# Designing a minibinder against the tryptophan strand of an acidobacterial protein

A tryptophan, flanked by two valines, sits on a surface strand of our target, a putative restriction endonuclease domain-containing protein from unclassified Acidobacteriota. The loops around it carry arginines and aspartates.

Target sequence: MSARRRGWGPMKLTVDEYFLMPESVRPMELVWGRVREPPSPRYGHQSVVTHLAALLDQHVRQHDLGKVCVAPMDVVLDTQAALVVQPDIVFVATPHLARIRDRVWGAPDLVVEVVSRGTAKRDRTTKLGWYADYGVSECWVVDPVYHFVEVVDLQRQPPVWVRYEGDLAVRSRVLPQWDAPAAAIFS

Starting minibinder: MKFDLGFGKVTSVMVIPLDNPDDPSKVILRIQAMAGGELASSDVTIDKKTFDIDEAIEEIKKNVLKN

Backbone model:
């Protein structure tokens, strides 16, 4: 097992080698063949993930739109370049359900990223670039401290961010019947 | 890219809804575009109930691309 032998730094892994690594209780990602280990999430982050995932899952089931899943869940964006991420929540629309196998193989239709204070702003901008490049339609960037949701339309060029807070209903192209106000996500 | 002149000047768009202190039935959309390392901003006031992000974005595209 070559990855463990050289530590975590300079060794590049293929996706196949990455999936043969011993399982970890902490989420890991593979970025251009190099393992990244994000900070452990805090309660405020996890509380918002739980609540929003429940709202999304209920909505998606009620309207028969597809499937919702939460991290840890590997999303393989690029097998050749070795890019595997773990977004906080993913939604895959019904026409694309073949992407869901033992993992998610290919771009989800919607990705939700809940901000944590340990995450650099540059890191979030980099991930949005990957989502746009690999065909994610929309990303929700959710701030559990300041209670806003930024909906990023990744199908537009240039991308468009819309910030929602308070009683404004969150608008989504991917979930056109979604009408919950931003405040509901933090309640 | 499809928006050669606009793309060469605009790399991202941010829409920030703001409370309207004079009329609570309306929202002020602050539309910010990053172009050539500069930030351009324009405000549009619209009805809160008929809030249409796509119309607001198209208005900004026309203003940015027209010149």
């Amino acid at each position: 097992m070559s990855a463990r032998r050289r530590g975590w730094g300079p060794m590049k892994l293929t996706v196949d080698e990455y999936f043969l690594m011993p399982e970890s209780v902490r989420p890991m990602e593979l970025v251009w063949g190099r393992v990244r280990e994000p900070p452990s999430p805090r309660y405020g982050h996890q509380s918002v993930v739980t609540h929003l995932a429940a709202l999304l899952d209920q909505h998606v089931r009620q309207h028969d739109l597809g499937k919702v899943c939460v991290a840890p869940m590997d999303v393989v964006l690029d097998t050749q370049a070795a890019l595997v991420v773990q977004p906080d929540i993913v939604f895959v629309a019904t026409p694309h359900l073949a992407r869901i196998r033992d993992r998610v193989w290919g771009a989800p239709d919607l990705v939700v990223e809940v901000v944590s204070r340990g995450t650099a702003k540059r890191d979030r901008t980099t991930k949005l670039g990957w989502y746009a490049d690999y065909g994610v339609s929309e990303c929700w960037v959710v701030d559990p401290v300041y209670h806003f949701v930024e909906v990023v339309d990744l199908q537009r060029q240039p991308p468009v961010w819309v910030r929602y807070e308070g009683d404004l209903a969150v608008r989504s192209r991917v979930l056109p019947q979604w009408d919950a106000p931003a405040a509901a996500i933090f309640s | 890219m499809k928006f050669d002149l606009g793309f060469g000047k605009v790399t991202s768009v941010m829409v920030i809804p703001l409370d309207n202190p004079d009329d609570p039935s309306k929202v002020i959309l602050r539309i910010q575009a990053m172009a050539g390392g500069e930030l351009a901003s324009s405000d549009v006031t619209i009805d809160k109930k008929t809030f249409d992000i796509d119309e607001a974005i198209e208005e900004i595209k026309k203003n940015v691309l027209k010149n």

Every structure and binding outcome here comes from a prediction model, and nothing is measured in an assay.

The binder has 67 residues, so all higher numbers belong to the target. Its first strand pairs with the target's backbone through V13 and V15, while its helix lies over V160 and V162. Each candidate mutates the best design so far, the incumbent, and replaces it only if predicted to bind better.

## The paired strand and its surroundings

The first candidate, S12→L, changes a first-strand serine that grazes the target's P158 and P159. It is predicted to bind about as well as the incumbent. Leucine reaches W161, but the added contact apparently brings little, and serine stays.

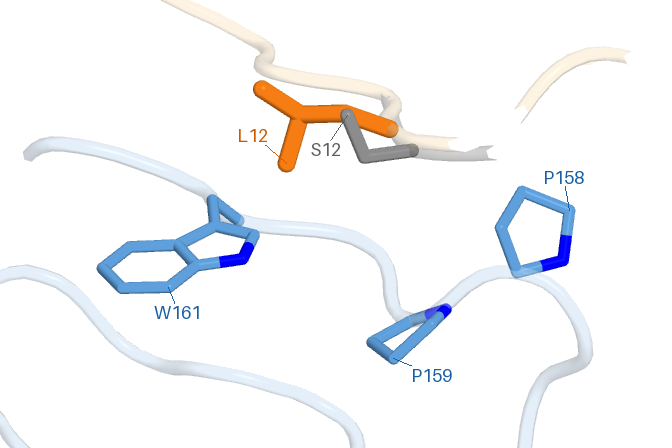
S12→L beside P158, P159 and W161, with the old side chain gray, the new one orange and target residues blue. In every panel, a dashed line is a polar contact in that particular model; the description keeps to bonds found in a majority of the models.

Next come M1→A, V13→A and P17→A together. M1 has no lasting target contact, V13 rests on V160 and makes backbone hydrogen bonds with P159 and W161, and P17 lies against L168. Predicted affinity declines. The model finds no reliable placement for this binder. Lost nonpolar packing is a plausible cause, though no single mutation can be blamed.

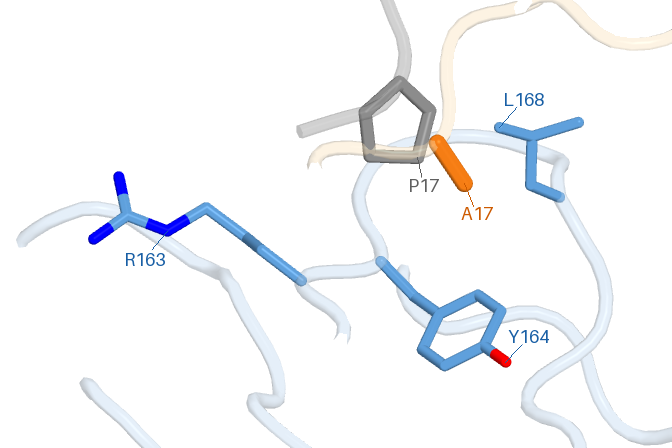
P17→A with the target's R163, Y164 and L168.

I57→K puts a charge on the helix where isoleucine contacts R156 and V160. It leaves the modelled hold on the target looser, and the binding position becomes uncertain. Lysine probably suits neither the nonpolar valine nor the positive arginine.

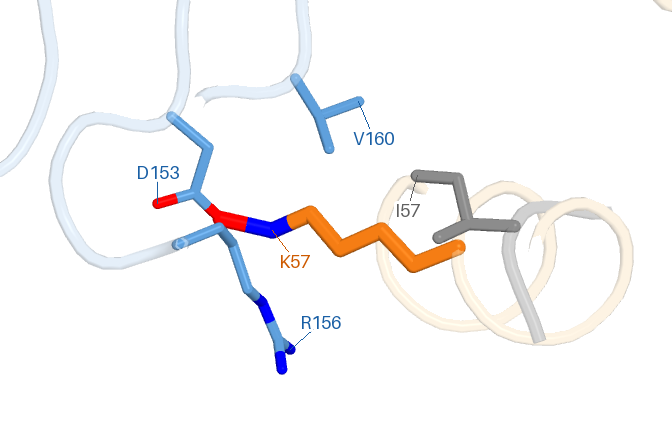
I57→K near the target's D153, R156 and V160.

F3→M alters a loop residue with no regular partner on the target. Relative to the incumbent, it is expected to bind about the same. Methionine also stays out of the interface.

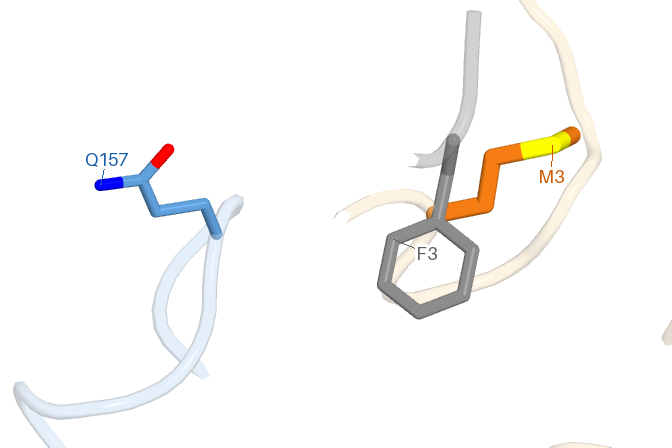
F3→M with the target's Q157.

V15→W enlarges a strand residue that sits against V162 and shares backbone hydrogen bonds with W161 and R163. The variant is predicted to be a weaker binder than the incumbent. No dependable complex emerges, perhaps because the bulky ring cannot fit while the strands stay paired.

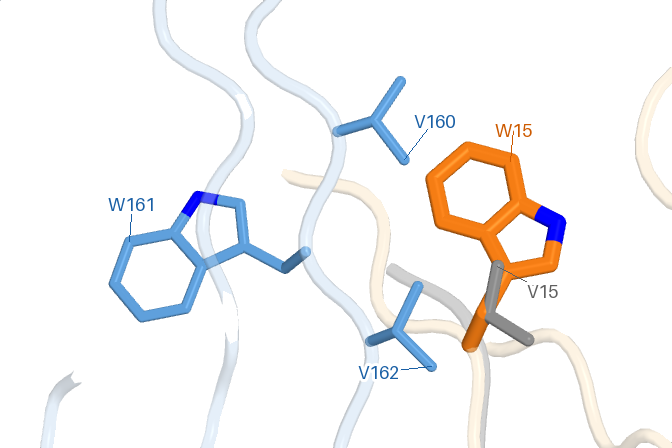
V15→W beside the target's V160, W161 and V162.

## The helix face and the length of the strand

One candidate combines D19→K, F51→E and I57→L. D19, on the first strand, has no settled contact. On the helix, F51 leans on Y164 and has a backbone hydrogen bond to R171, while I57 meets R156 and V160. The model suggests affinity far higher than before, and this becomes the incumbent.

K19 now forms a salt bridge with D167 and touches L168, E51 leaves the interface, and L57 settles on V162. Elsewhere, T50 meets R171, and K61 trades an awkward closeness to R156 for contact with D153. Better charge pairing and a reseated helix may both contribute, but the three mutations share the credit.

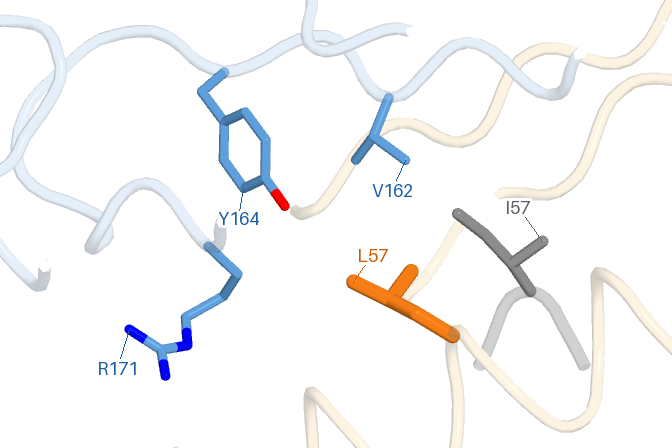
I57→L with the target's V162, Y164 and R171, the old binder overlaid on the new pose.

M14→D replaces the strand methionine lying against W161. The variant is expected to bind far less avidly than the incumbent. Aspartate keeps no stable contact, and the binder shifts. A short, charged side chain is presumably a poor cover for the tryptophan ring.

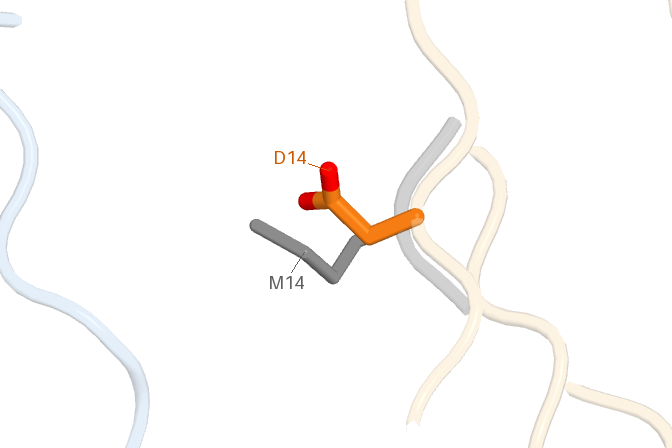
M14→D, with the old binder overlaid on the new pose and no target residue near enough to draw.

I16→M changes a strand residue that only brushes R163. Computed affinity holds steady. Methionine brushes the same arginine, so the exchange seems to offer nothing new.

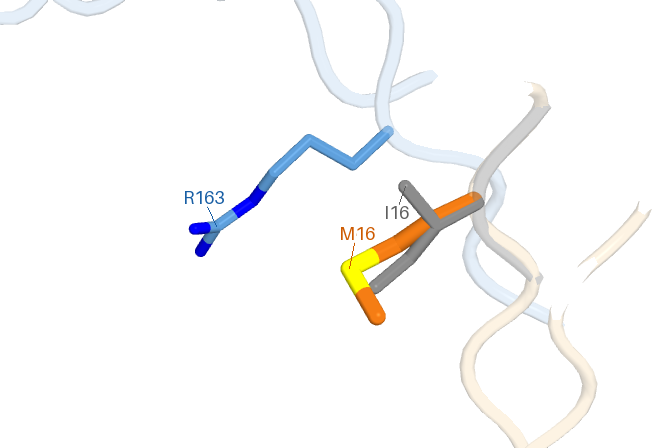
I16→M beside the target's R163.

P17→V replaces a strand proline that now rests on V162 and Y164. The predicted hold is tighter, and the mutation is carried forward. Valine makes a backbone hydrogen bond with R163 and contacts Y164 and L168, while the binder's V27 loses touch with L168. Unlike proline, valine has an amide hydrogen to donate, which probably extends the strand pairing. The earlier alanine had one too, but offered less side chain and came with other mutations.

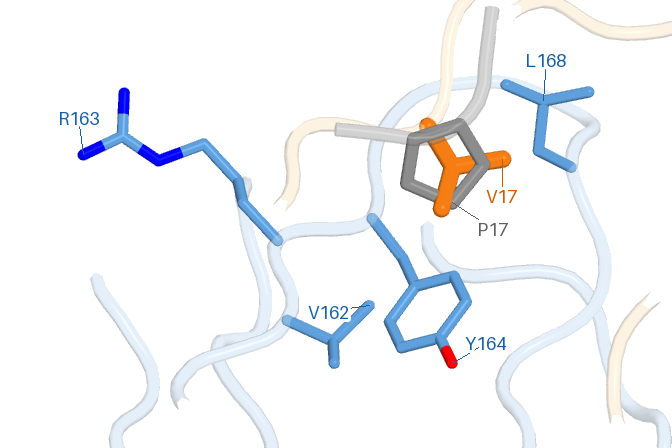
P17→V among the target's V162, R163, Y164 and L168.

M14→L returns to the methionine on W161. It is predicted to bind about the same as the incumbent, so methionine stays. Leucine keeps the tryptophan contact and also reaches R163. Read alongside the aspartate result, this suggests that nonpolar coverage matters more here than exact shape.

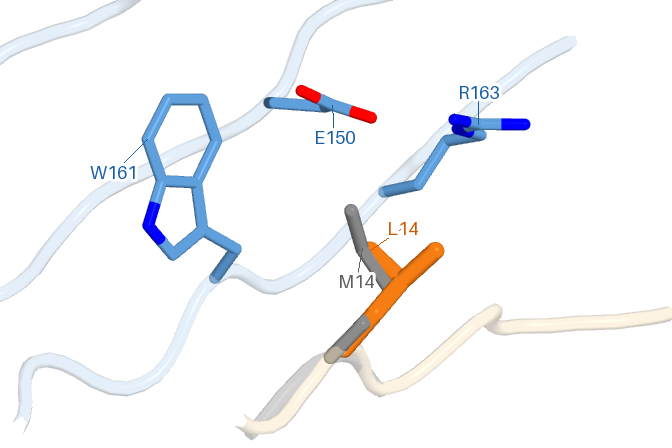
M14→L with the target's E150, W161 and R163.

## The helix and the arginine loops

K62→D reverses the charge of a helix residue that has no consistent target contact. The variant is a stronger binder in the model and becomes the incumbent. D62 forms a salt bridge with R156, which likely explains the gain: an idle position now complements a nearby charge.

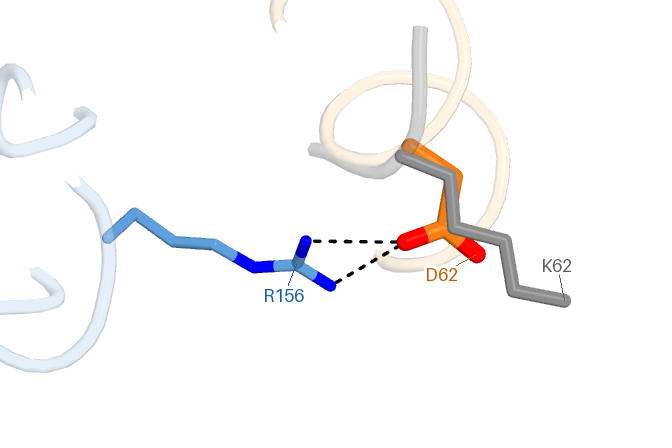
K62→D with the target's R156.

L18→K, D54→E and D62→Q arrive together. The strand's L18 skims L168, while D54 and D62 form salt bridges with R171 and R156, respectively. The model puts affinity far lower than before. K18 still skims L168 and E54 keeps its bridge, but Q62 hardly reaches R156. Losing that charge pair may contribute, though this candidate cannot separate the causes. New contacts from V10, M14 and I16 do not compensate.

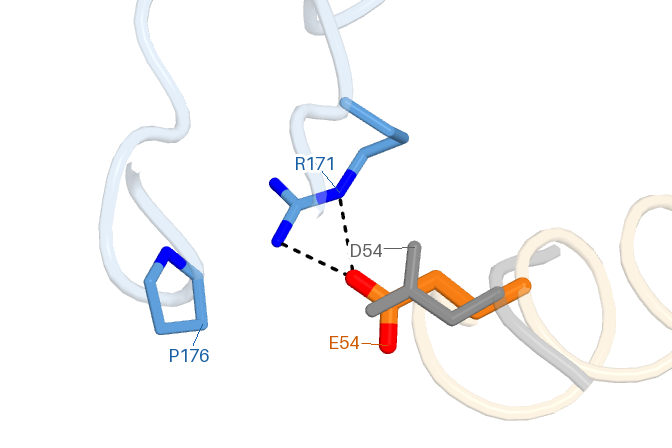
D54→E, from the combined candidate, near the target's R171 and P176.

Another candidate joins L18→F, T50→W and L57→V. Beforehand, L18 lightly touches L168, T50 rests on R171 and L57 on V162. It is predicted to bind far less avidly than the incumbent. All these contacts survive, and W50 adds one with D179, so the contacts do not explain the loss.

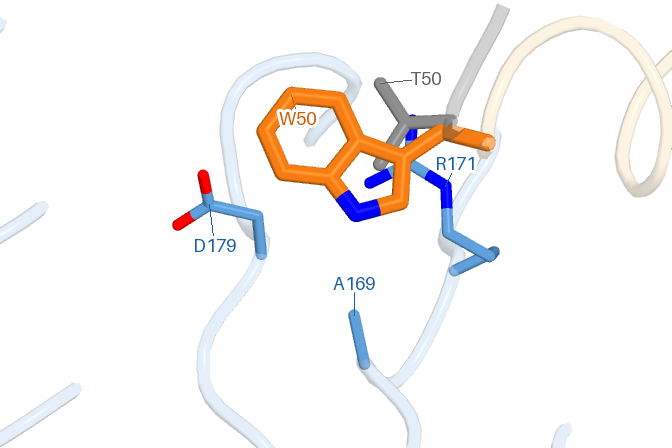
T50→W with the target's A169, R171 and D179.

D54→E now comes alone, lengthening the acid paired with R171. Predicted affinity declines sharply. Glutamate retains the bridge and lies against R171, while I16 gains contact with R163 and V64 replaces L65 against P158. The extra length may nudge the helix, though the contacts show no clear cause. This mutation could by itself account for the earlier loss with L18→K and D62→Q.

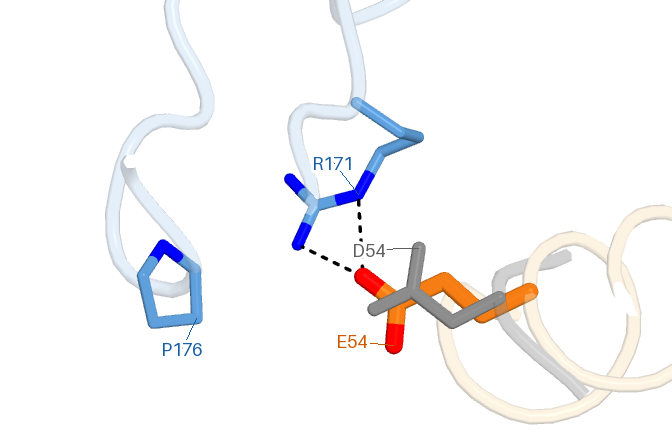
D54→E alone, near the target's R171 and P176.

## The binder's sheet and its neighbours

I31→V trims a second-strand residue that does not engage the target. It leaves the modelled hold as it was. Valine finds no partner either, consistent with a position outside the interface.

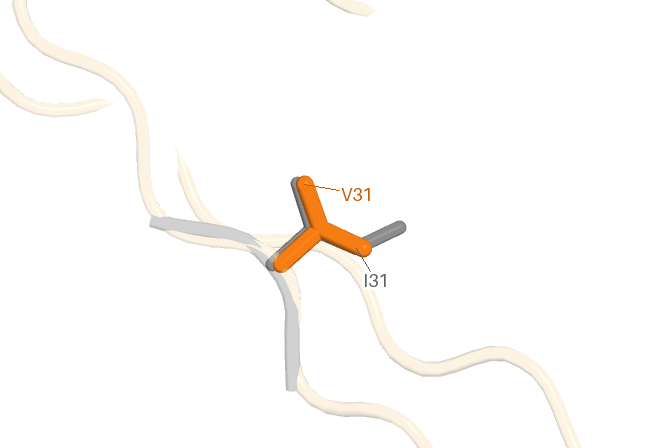
I31→V, with no target residue near enough to draw.

V13→P changes the valine that touches V160 and pairs its backbone with W161. Relative to the incumbent, it is predicted to bind worse. Proline keeps both interactions and adds P158, while M14 and I16 gain contact with R163. The contacts leave the decline unexplained, although proline's rigid ring may strain the strand.

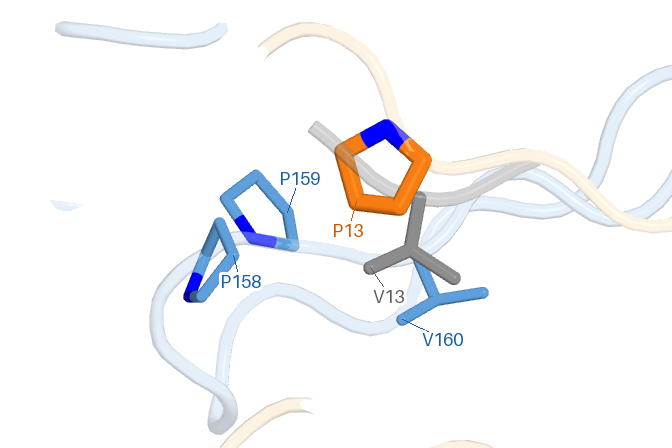
V13→P beside the target's P158, P159 and V160.

V10→E, V15→W and I53→M are tested together. The loop's V10 grazes P158, V15 pairs with the target strand and touches V162, and the helix's I53 meets R171. The variant is predicted to be a much weaker binder. The model cannot place it reliably, as with V15→W alone, so tryptophan is a suspect, though the others may add to the damage.

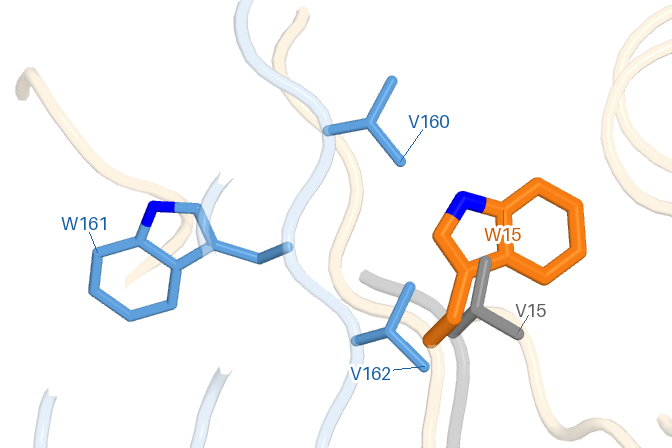
V15→W, from the combined candidate, with the target's V160, W161 and V162.

V10→N, V15→N and D54→S put neutral polar groups at the positions facing P158, V162 and R171. The model suggests affinity far lower than before. N15 keeps its backbone bonds and V162 contact, but the binder shifts: S54 moves to D153, R156 and V160, V13 loses V160 and W161, and V17 loses L168. A polar residue at 15 and the missing R171 bridge are both plausible causes.

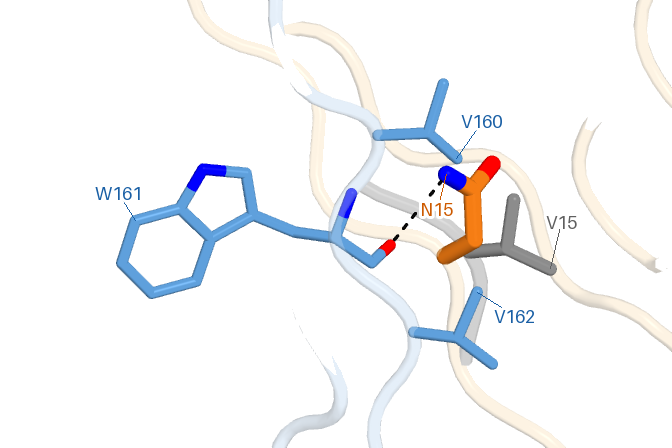
V15→N beside the target's V160, W161 and V162.

## The whole interface

The best design carries P17→V, D19→K, F51→E, I57→L and K62→D, and is predicted to bind far better than the start.

Final sequence: MKFDLGFGKVTSVMVIVLKNPDDPSKVILRIQAMAGGELASSDVTIDKKTEDIDEALEEIKDNVLKN

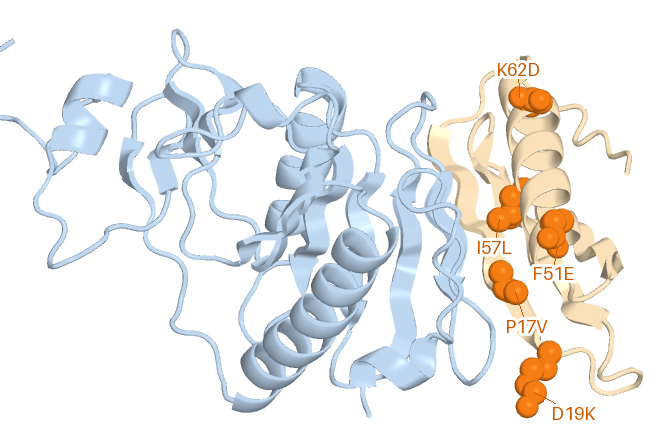
The final complex, with the target pale blue, the binder pale orange and side chains that differ from the start as orange spheres.

The predictions favor a binder strand that pairs with the backbone of the target's W161 and R163, with compact valines at 13, 15 and 17. They favor methionine or leucine at 14 to cover W161, and a nonpolar residue at 57, where leucine rests on V162.

Around this core, they favor matched charges: aspartate at 54 for R171, aspartate at 62 for R156, and possibly lysine at 19 for D167. That lysine, like E51 and L57, is supported only as part of a combination.

They disfavor proline in the paired strand, aspartate at 14, tryptophan at 15, lysine at 57 and even the conservative change to glutamate at 54. The substitutions tried at 3, 12, 16 and 31 make little predicted difference.